Designing a nanobody against Tai4

Tai4 from Burkholderiales is an immunity protein that protects bacteria from an amidase toxin of the type VI secretion system. The site considered here combines helical surface with an adjoining loop.

Target sequence: MTPNLSTPRGPRTCPAWAARLLLPLAGLAGVPAQANDFPTLERVLYVQECMREHPGSNFEMVSKCACAQEAIASEMRFEDYSAIHALFNANTIGGERGAYIRDNESLQVQIRRYREVQTRAKRACFVIR

Starting nanobody: QVQLVESGGGLVQAGGSLKVSCAASGRTSRILITAWFRQAPGKEREFVSGIVVFDVLHYADSVKGRFTISRDNTKNTVSLQMDSLKPEDTAVYYCAATLKVPEYVSRPEEYAYWGQGTQVTVSS

Modelled complex:
Amino acid sequence: MTPNLSTPRGPRTCPAWAARLLLPLAGLAGVPAQANDFPTLERVLYVQECMREHPGSNFEMVSKCACAQEAIASEMRFEDYSAIHALFNANTIGGERGAYIRDNESLQVQIRRYREVQTRAKRACFVIR
Amino acid sequence: QVQLVESGGGLVQAGGSLKVSCAASGRTSRILITAWFRQAPGKEREFVSGIVVFDVLHYADSVKGRFTISRDNTKNTVSLQMDSLKPEDTAVYYCAATLKVPEYVSRPEEYAYWGQGTQVTVSS
């Protein structure tokens, strides 16, 4: 014998999916940043080679090639870059020399990977189309 | 400019083991191949072992299975572990490096940089 008037209900529950969406974002926040470990001289040499290979206005191409150097350094430690850059140049410059390099499948995999990283970095930085 | 310095030579009994090391300094980031050569008295300098970037390894037939070449890039050092040593392994061991592709890794005249050598003596 009491009239039951509707009581207002405040929102007290968050959707369970909202809490789960926040967990993936928190996990991503823990990823450490990759620093550019290229020595200063080697960064300069990269930009000079890149500008020589991709002629254009001096200021424009310095900016684009510096962008490409940073993009490569974000994917590759300098030690690995140094080894594969030496190998890549040797493979192209030597012509018929060094069959033990050209016939080694593991080295050819590294040369192909390097080519792909360079192309991706140069496209991302508008060095090439 | 690359400079190479060998160390670790000495006297050892036949069947014993010895490790020689080659420390590189200067512009080492461009080294394509580091190799070991040896020269016994009255003989020509001969190829022993070489290491190409990405650890592609080469050995002379006379040392296969007994010698192991390795590289430590943090120390810019290439080492040759020599096991089951024989009196005929007695020689001065030289470290050499090249920045260019030789036609064959075993050709000493195609290596631009050389160390001073370290004596290895195997007594019977």

Every structure here is modelled, and each swap's effect is inferred from the predicted interface, not measured.

At the start, the binder's Leu32 (CDR1), Val53 and Phe54 (CDR2) cover the target helix around Ala83 and Leu87. CDR3 meets the target loop at Arg97, Tyr100 and Ile101. Each candidate is built on the best design so far, the current lead, and its swaps carry forward only if it ranks better.

1. V56A/V105P ranks about level with the starting design. Binder Val56 (CDR2) originally rests against target Asn104 and Leu107, and Val105 (CDR3) against target Tyr100. The candidate docks differently, with Ala56 at target Ser63 and Lys64, and Pro105 at target Arg123, Ala124 and Phe126. The tie therefore says little about what the original site tolerates.

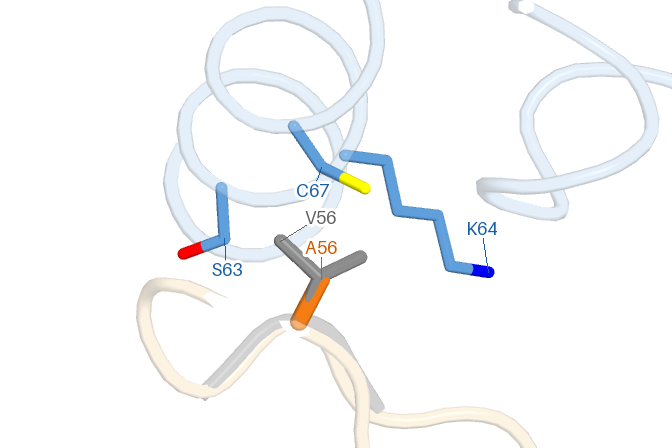
V56A beside target Ser63, Lys64 and Cys67, with the old binder laid onto the new pose, the old side chain gray, the new one orange and target residues blue. The close-ups each come from a single predicted structure, whose polar contacts are dashed; some don't hold up in repeat predictions, and the text doesn't count them.

2. E103D, in CDR3, ranks worse. The binder's glutamate only grazes target Arg97, Gly98 and Tyr100, yet with aspartate the binder cannot be placed reliably. The swap keeps the charge and shortens the side chain by one carbon, but such light contacts do not explain the loss.

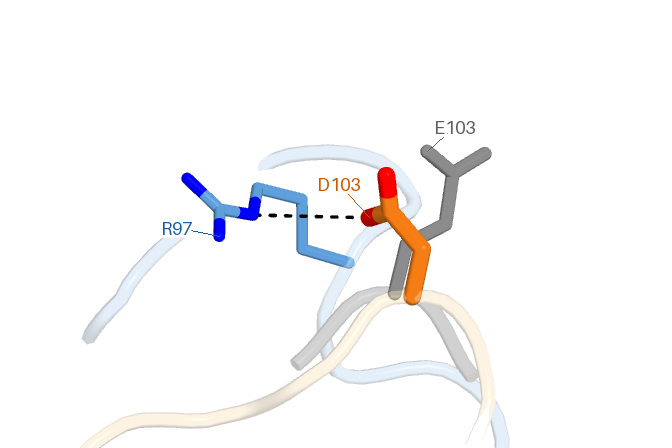
E103D beside target Arg97.

3. E110D leaves the ranking essentially unchanged. Glu110 in CDR3 forms a salt bridge with target Arg97, whereas the shorter aspartate makes no lasting contact. Binder His58 also leaves target Tyr100. The bridge appears dispensable here, and the starting design remains the current lead.

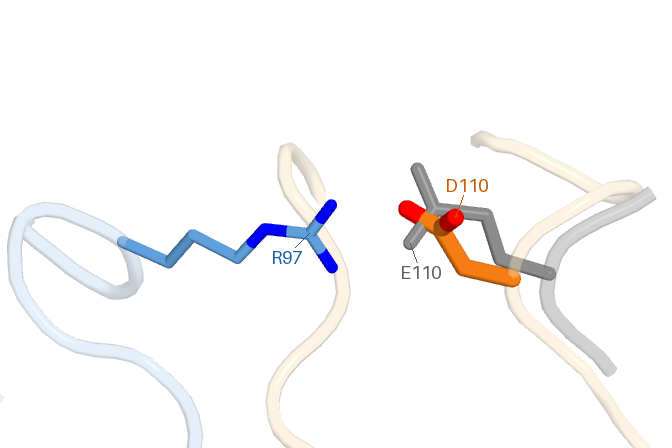
E110D with target Arg97.

4. H58Y/Y104F is predicted to bind better and becomes the current lead. In CDR2, Tyr58 keeps histidine's contact with target Tyr100 and adds a hydrogen bond to its backbone, plausibly through its longer reach. In CDR3, Phe104 lies against target Glu96 and Arg97, where tyrosine had no consistent partner. Among other adjustments, binder Glu103 gains a salt bridge to target Arg97, while binder Ser29 loses a backbone hydrogen bond to target Ser82. Neither swap can be credited alone.

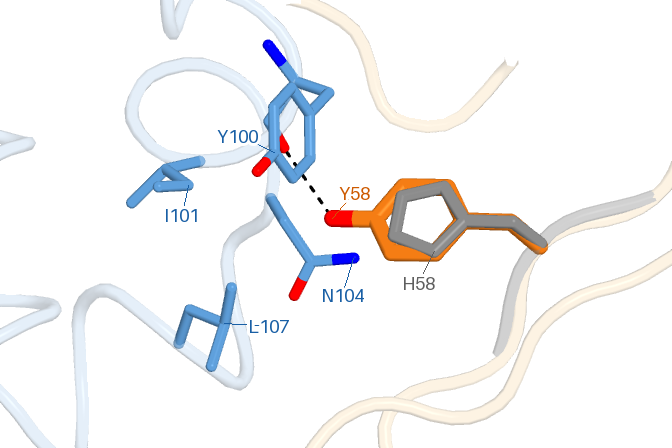
H58Y among target Tyr100, Ile101, Asn104 and Leu107, with the old binder laid onto the new pose.

5. S29D/I33L, both in CDR1, ranks far worse. In the current lead, Ser29 brushes target Glu79 and Ile33 leans on target Tyr100, while the candidate's placement is uncertain. Aspartate may repel Glu79, or leucine's different branching may disturb the loop.

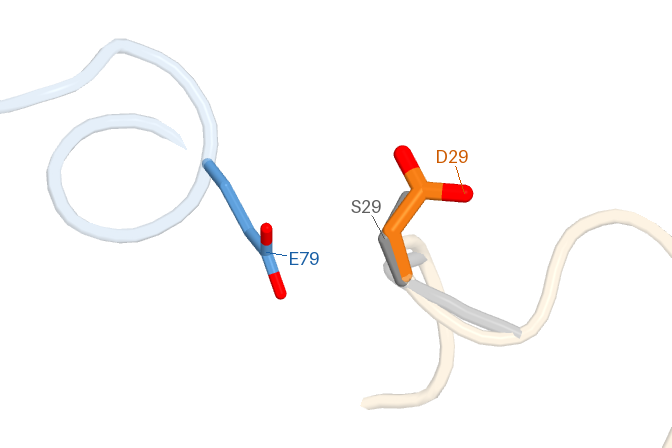
S29D near target Glu79, with the candidate laid onto the earlier pose.

6. With V105A, the nanobody is predicted to bind far worse. Alanine still touches target Tyr100, as valine does, but binder Leu32 and Val101 lose target Ala83 and Ala86, respectively. A backbone hydrogen bond between binder Glu103 and target Gly98 also disappears. In this pose, valine's bulk may brace CDR3 and so support contacts elsewhere.

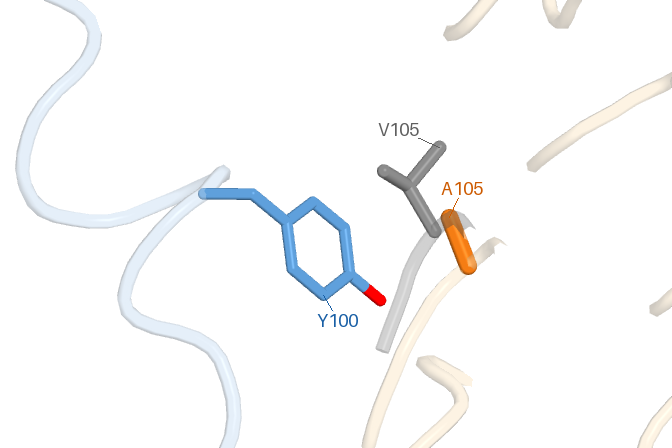
V105A beside target Tyr100.

7. F54W ranks far below the current lead. Binder Phe54 fits against target Ile84, Leu87 and Gln110, a largely nonpolar surface suited to a phenyl ring. With tryptophan, no dependable arrangement emerges, suggesting that the larger ring system does not fit.

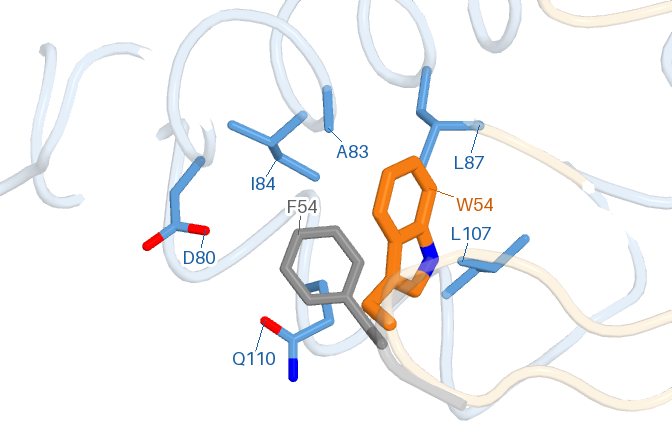
F54W among target Ile84, Leu87, Gln110 and their neighbours, with the candidate laid onto the earlier pose.

8. I33W/V56T also ranks far worse. Binder Ile33 and Val56 contact target Tyr100 and Leu107, respectively, but the new contacts cannot be read with confidence. Tryptophan adds considerable bulk, and threonine replaces a methyl with a hydroxyl near a nonpolar partner. Either could be responsible.

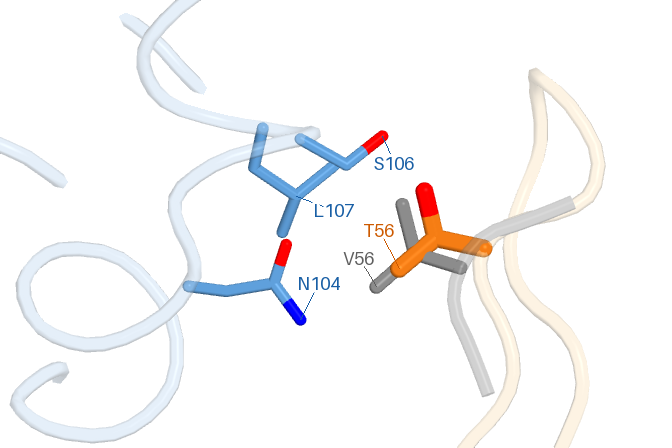
V56T with target Asn104, Ser106 and Leu107.

9. S29K/Y58I is predicted to bind worse. The pose shifts, and neither new residue keeps hold of the target. Binder position 29 gives up only a faint touch on target Glu79, whereas position 58 loses both packing and a hydrogen bond at target Tyr100. Isoleucine has neither ring nor hydroxyl, making it a plausible cause, though lysine may contribute.

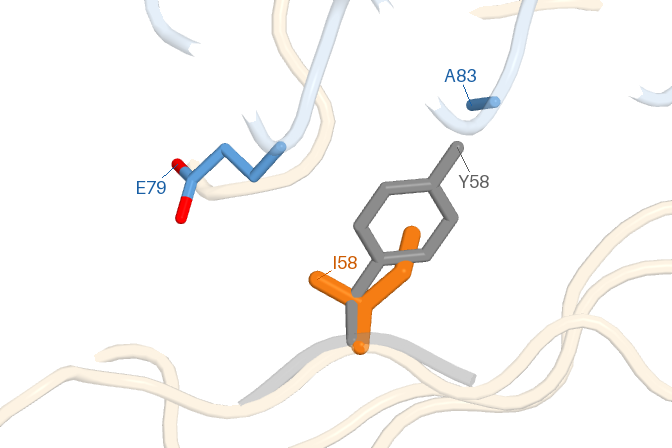
Y58I with target Glu79 and Ala83, the old binder laid onto the new pose.

10. V53Y ranks better and is carried forward. Valine in CDR2 reaches only target Ala83. Tyrosine keeps that contact, extends along target Asp80 and hydrogen-bonds to it, which likely suits a helix with a small nonpolar residue beside an acidic one. Binder Leu32 and Val52 now meet target Leu87, and binder Tyr58 meets target Asn104, while binder Ile33 and Phe54 loosen from target Tyr100 and Leu87, respectively.

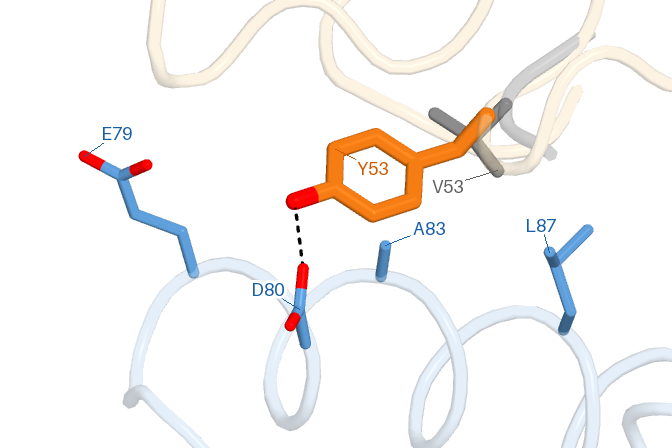
V53Y beside target Glu79, Asp80, Ala83 and Leu87.

11. Y53V/V56I falls far below the new lead, and its docking is uncertain. The reversion removes the tyrosine that bonds to target Asp80, while isoleucine enlarges a binder side chain already touching target Ser106 and Leu107. Earlier leads accommodate Val53, so crowding at position 56 may add to the loss.

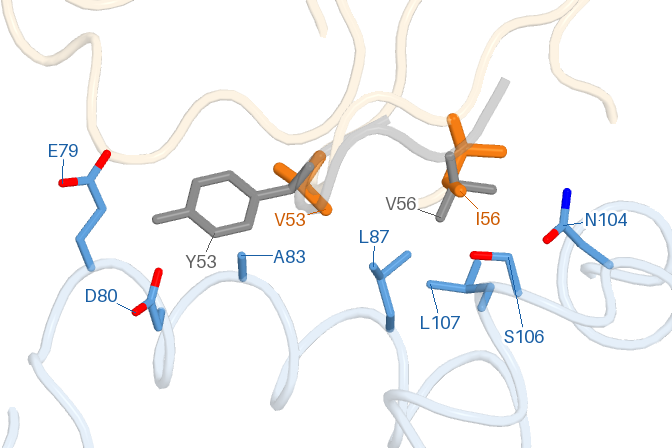
Y53V/V56I with target residues including Asp80, Ala83, Ser106 and Leu107.

12. I33R/E103W is predicted to bind far worse. Binder Ile33 now only skims target Tyr100, but binder Glu103 lies along target Arg97, forms a salt bridge with it and bonds backbone to backbone with target Gly98. The candidate has no trustworthy placement. Trading the acid for a bulky neutral ring may be costly, as may the new charge in CDR1.

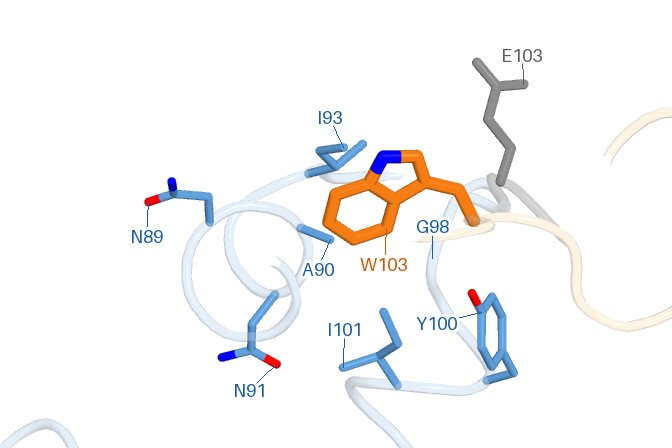
E103W near target Ala90, Ile93, Gly98 and Tyr100, with the candidate laid onto the earlier pose.

13. V56I/E103Y likewise ranks far worse, with the binding geometry unresolved. Tyrosine cannot reproduce glutamate's salt bridge to target Arg97, and isoleucine may crowd target Ser106 and Leu107 where valine fits. The paired swaps leave both explanations open.

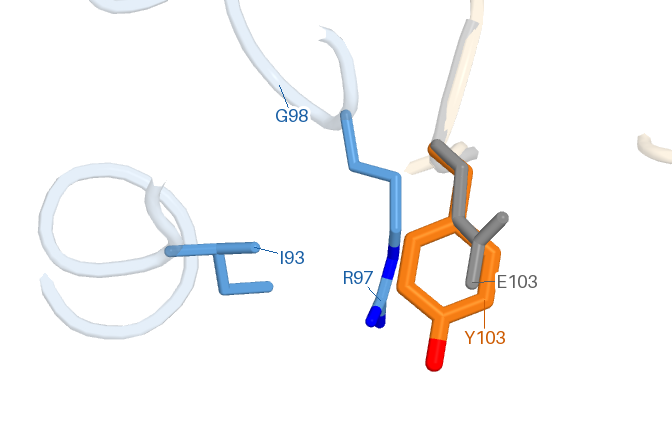
E103Y near target Ile93, Arg97 and Gly98, with the candidate laid onto the earlier pose.

14. E103D/V105I ranks better, and both swaps join the current lead. Binder Asp103 retains glutamate's packing and salt bridge at target Arg97 and its backbone bond to target Gly98. Binder Ile105 meets target Tyr100, as valine does. These unchanged partners do not explain the gain, though isoleucine may cover the ring more fully. Since E103D alone ranks worse in the starting design, either its effect depends on context or V105I outweighs it.

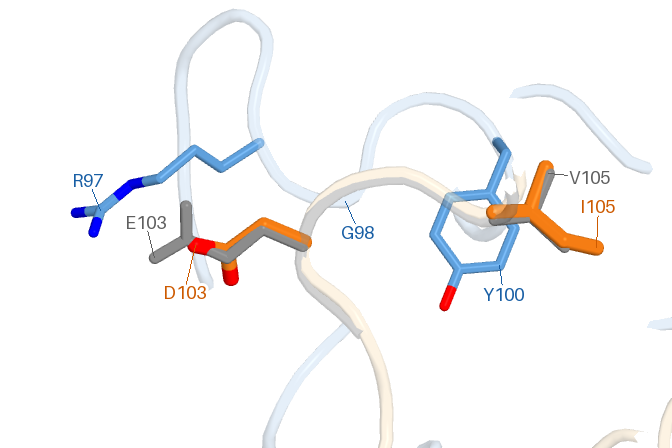
E103D/V105I with target Arg97, Gly98 and Tyr100.

15. K100R makes no appreciable difference to the ranking and is not kept. Neither lysine nor arginine at this CDR3 position engages the target consistently, which probably explains why one positive side chain serves as well as the other.

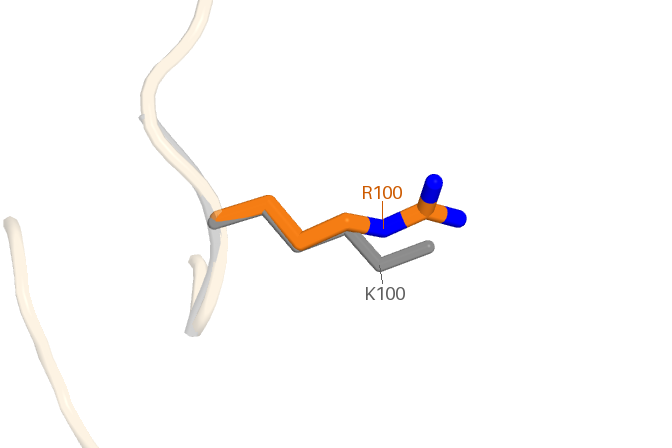
K100R, with no target residue close enough to be drawn.

16. For S29Y/Y58E, predicted binding is far worse. Binder Tyr29 makes fuller contact with target Glu79 than serine does. Binder Glu58 keeps a hydrogen bond to target Asn104, but loses tyrosine's packing against that residue and target Tyr100, along with the bond to the Tyr100 backbone. Those losses are the likelier cause, although the swaps are not separated.

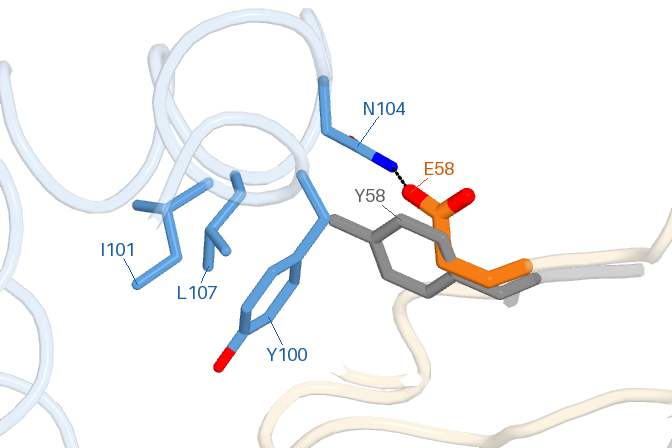
Y58E among target Tyr100, Ile101, Asn104 and Leu107.

17. V56I/Y58H ranks far worse and yields no reliable complex. Histidine may be too short to reproduce binder Tyr58's hydrogen bonds to target Tyr100 and Asn104, while isoleucine again adds bulk where valine meets target Ser106 and Leu107. V56I has fared badly each time, but always alongside another swap.

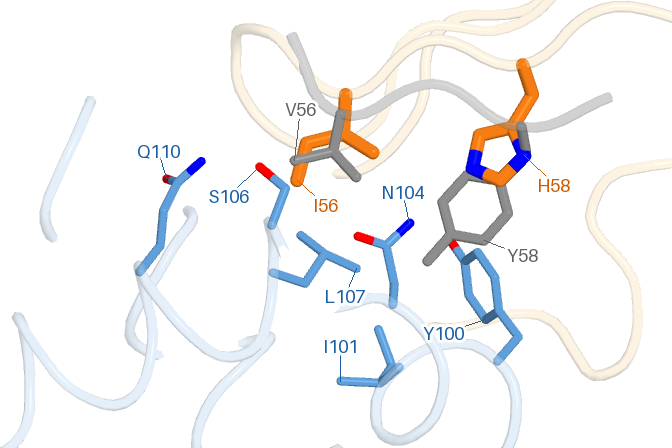
V56I/Y58H with target residues including Tyr100, Asn104, Ser106 and Leu107.

18. S29T/Y53F is predicted to bind worse. Binder Thr29 sits more firmly against target Glu79 than serine does. Binder Phe53 keeps tyrosine's contacts with target Asp80 and Ala83 and adds Glu79, but loses the hydrogen bond to Asp80. This suggests that the hydroxyl matters beyond the ring's packing, though S29T may share the responsibility.

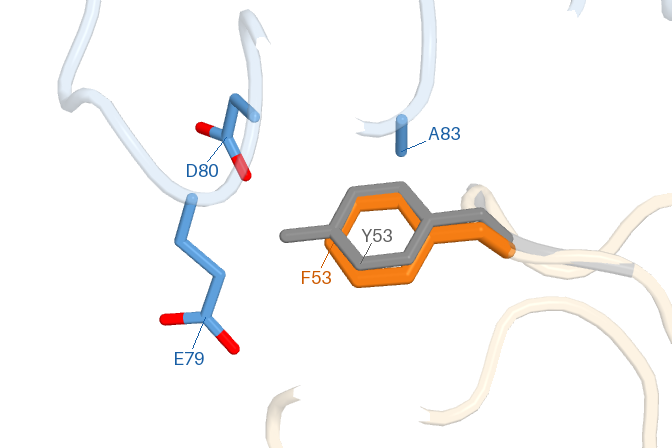
Y53F beside target Glu79, Asp80 and Ala83.

The best design overall is candidate 14, carrying V53Y/H58Y/E103D/Y104F/V105I. It ranks far better than the start, and its interface is predicted with confidence.

Final sequence: QVQLVESGGGLVQAGGSLKVSCAASGRTSRILITAWFRQAPGKEREFVSGIVYFDVLYYADSVKGRFTISRDNTKNTVSLQMDSLKPEDTAVYYCAATLKVPDFISRPEEYAYWGQGTQVTVSS

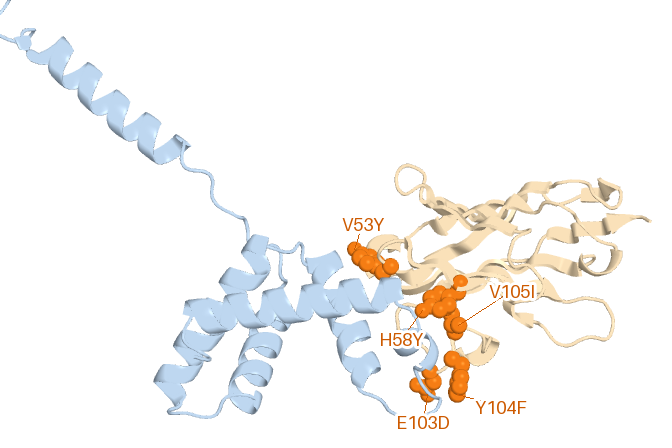
The whole final complex, with the target pale blue, the binder pale orange and side chains that differ from the start as orange spheres.

Against the Tai4 helices, the predictions favor closely fitted nonpolar and aromatic side chains. Binder Leu32, Val52 and Val101 cover target Ala83, Ala86, Leu87 and Ala90 between them. Binder Phe54 meets target Asp80, Ile84 and Gln110, and compact Val56 meets target Ser106 and Leu107. At binder positions 53 and 58, the preferred residue is tyrosine, which offers both packing and hydrogen bonding: the first to target Asp80, the second to target Tyr100 and Asn104.

Along the target loop, the predictions favor an acid at binder position 103 opposite target Arg97, and a branched nonpolar residue at binder position 105 that joins Pro102 against target Tyr100. Binder Phe104 adds contact with target Glu96 and Arg97, though its own contribution is not isolated.

The clearest things to avoid are enlarging binder Phe54 to tryptophan and shrinking position 105 to alanine. Paired swaps also argue, less directly, against replacing either CDR2 tyrosine, putting an aromatic residue at 103, or altering Ile33 or Val56 in this pose. No candidate with a swap at binder position 29, 100 or 110 improves predicted binding.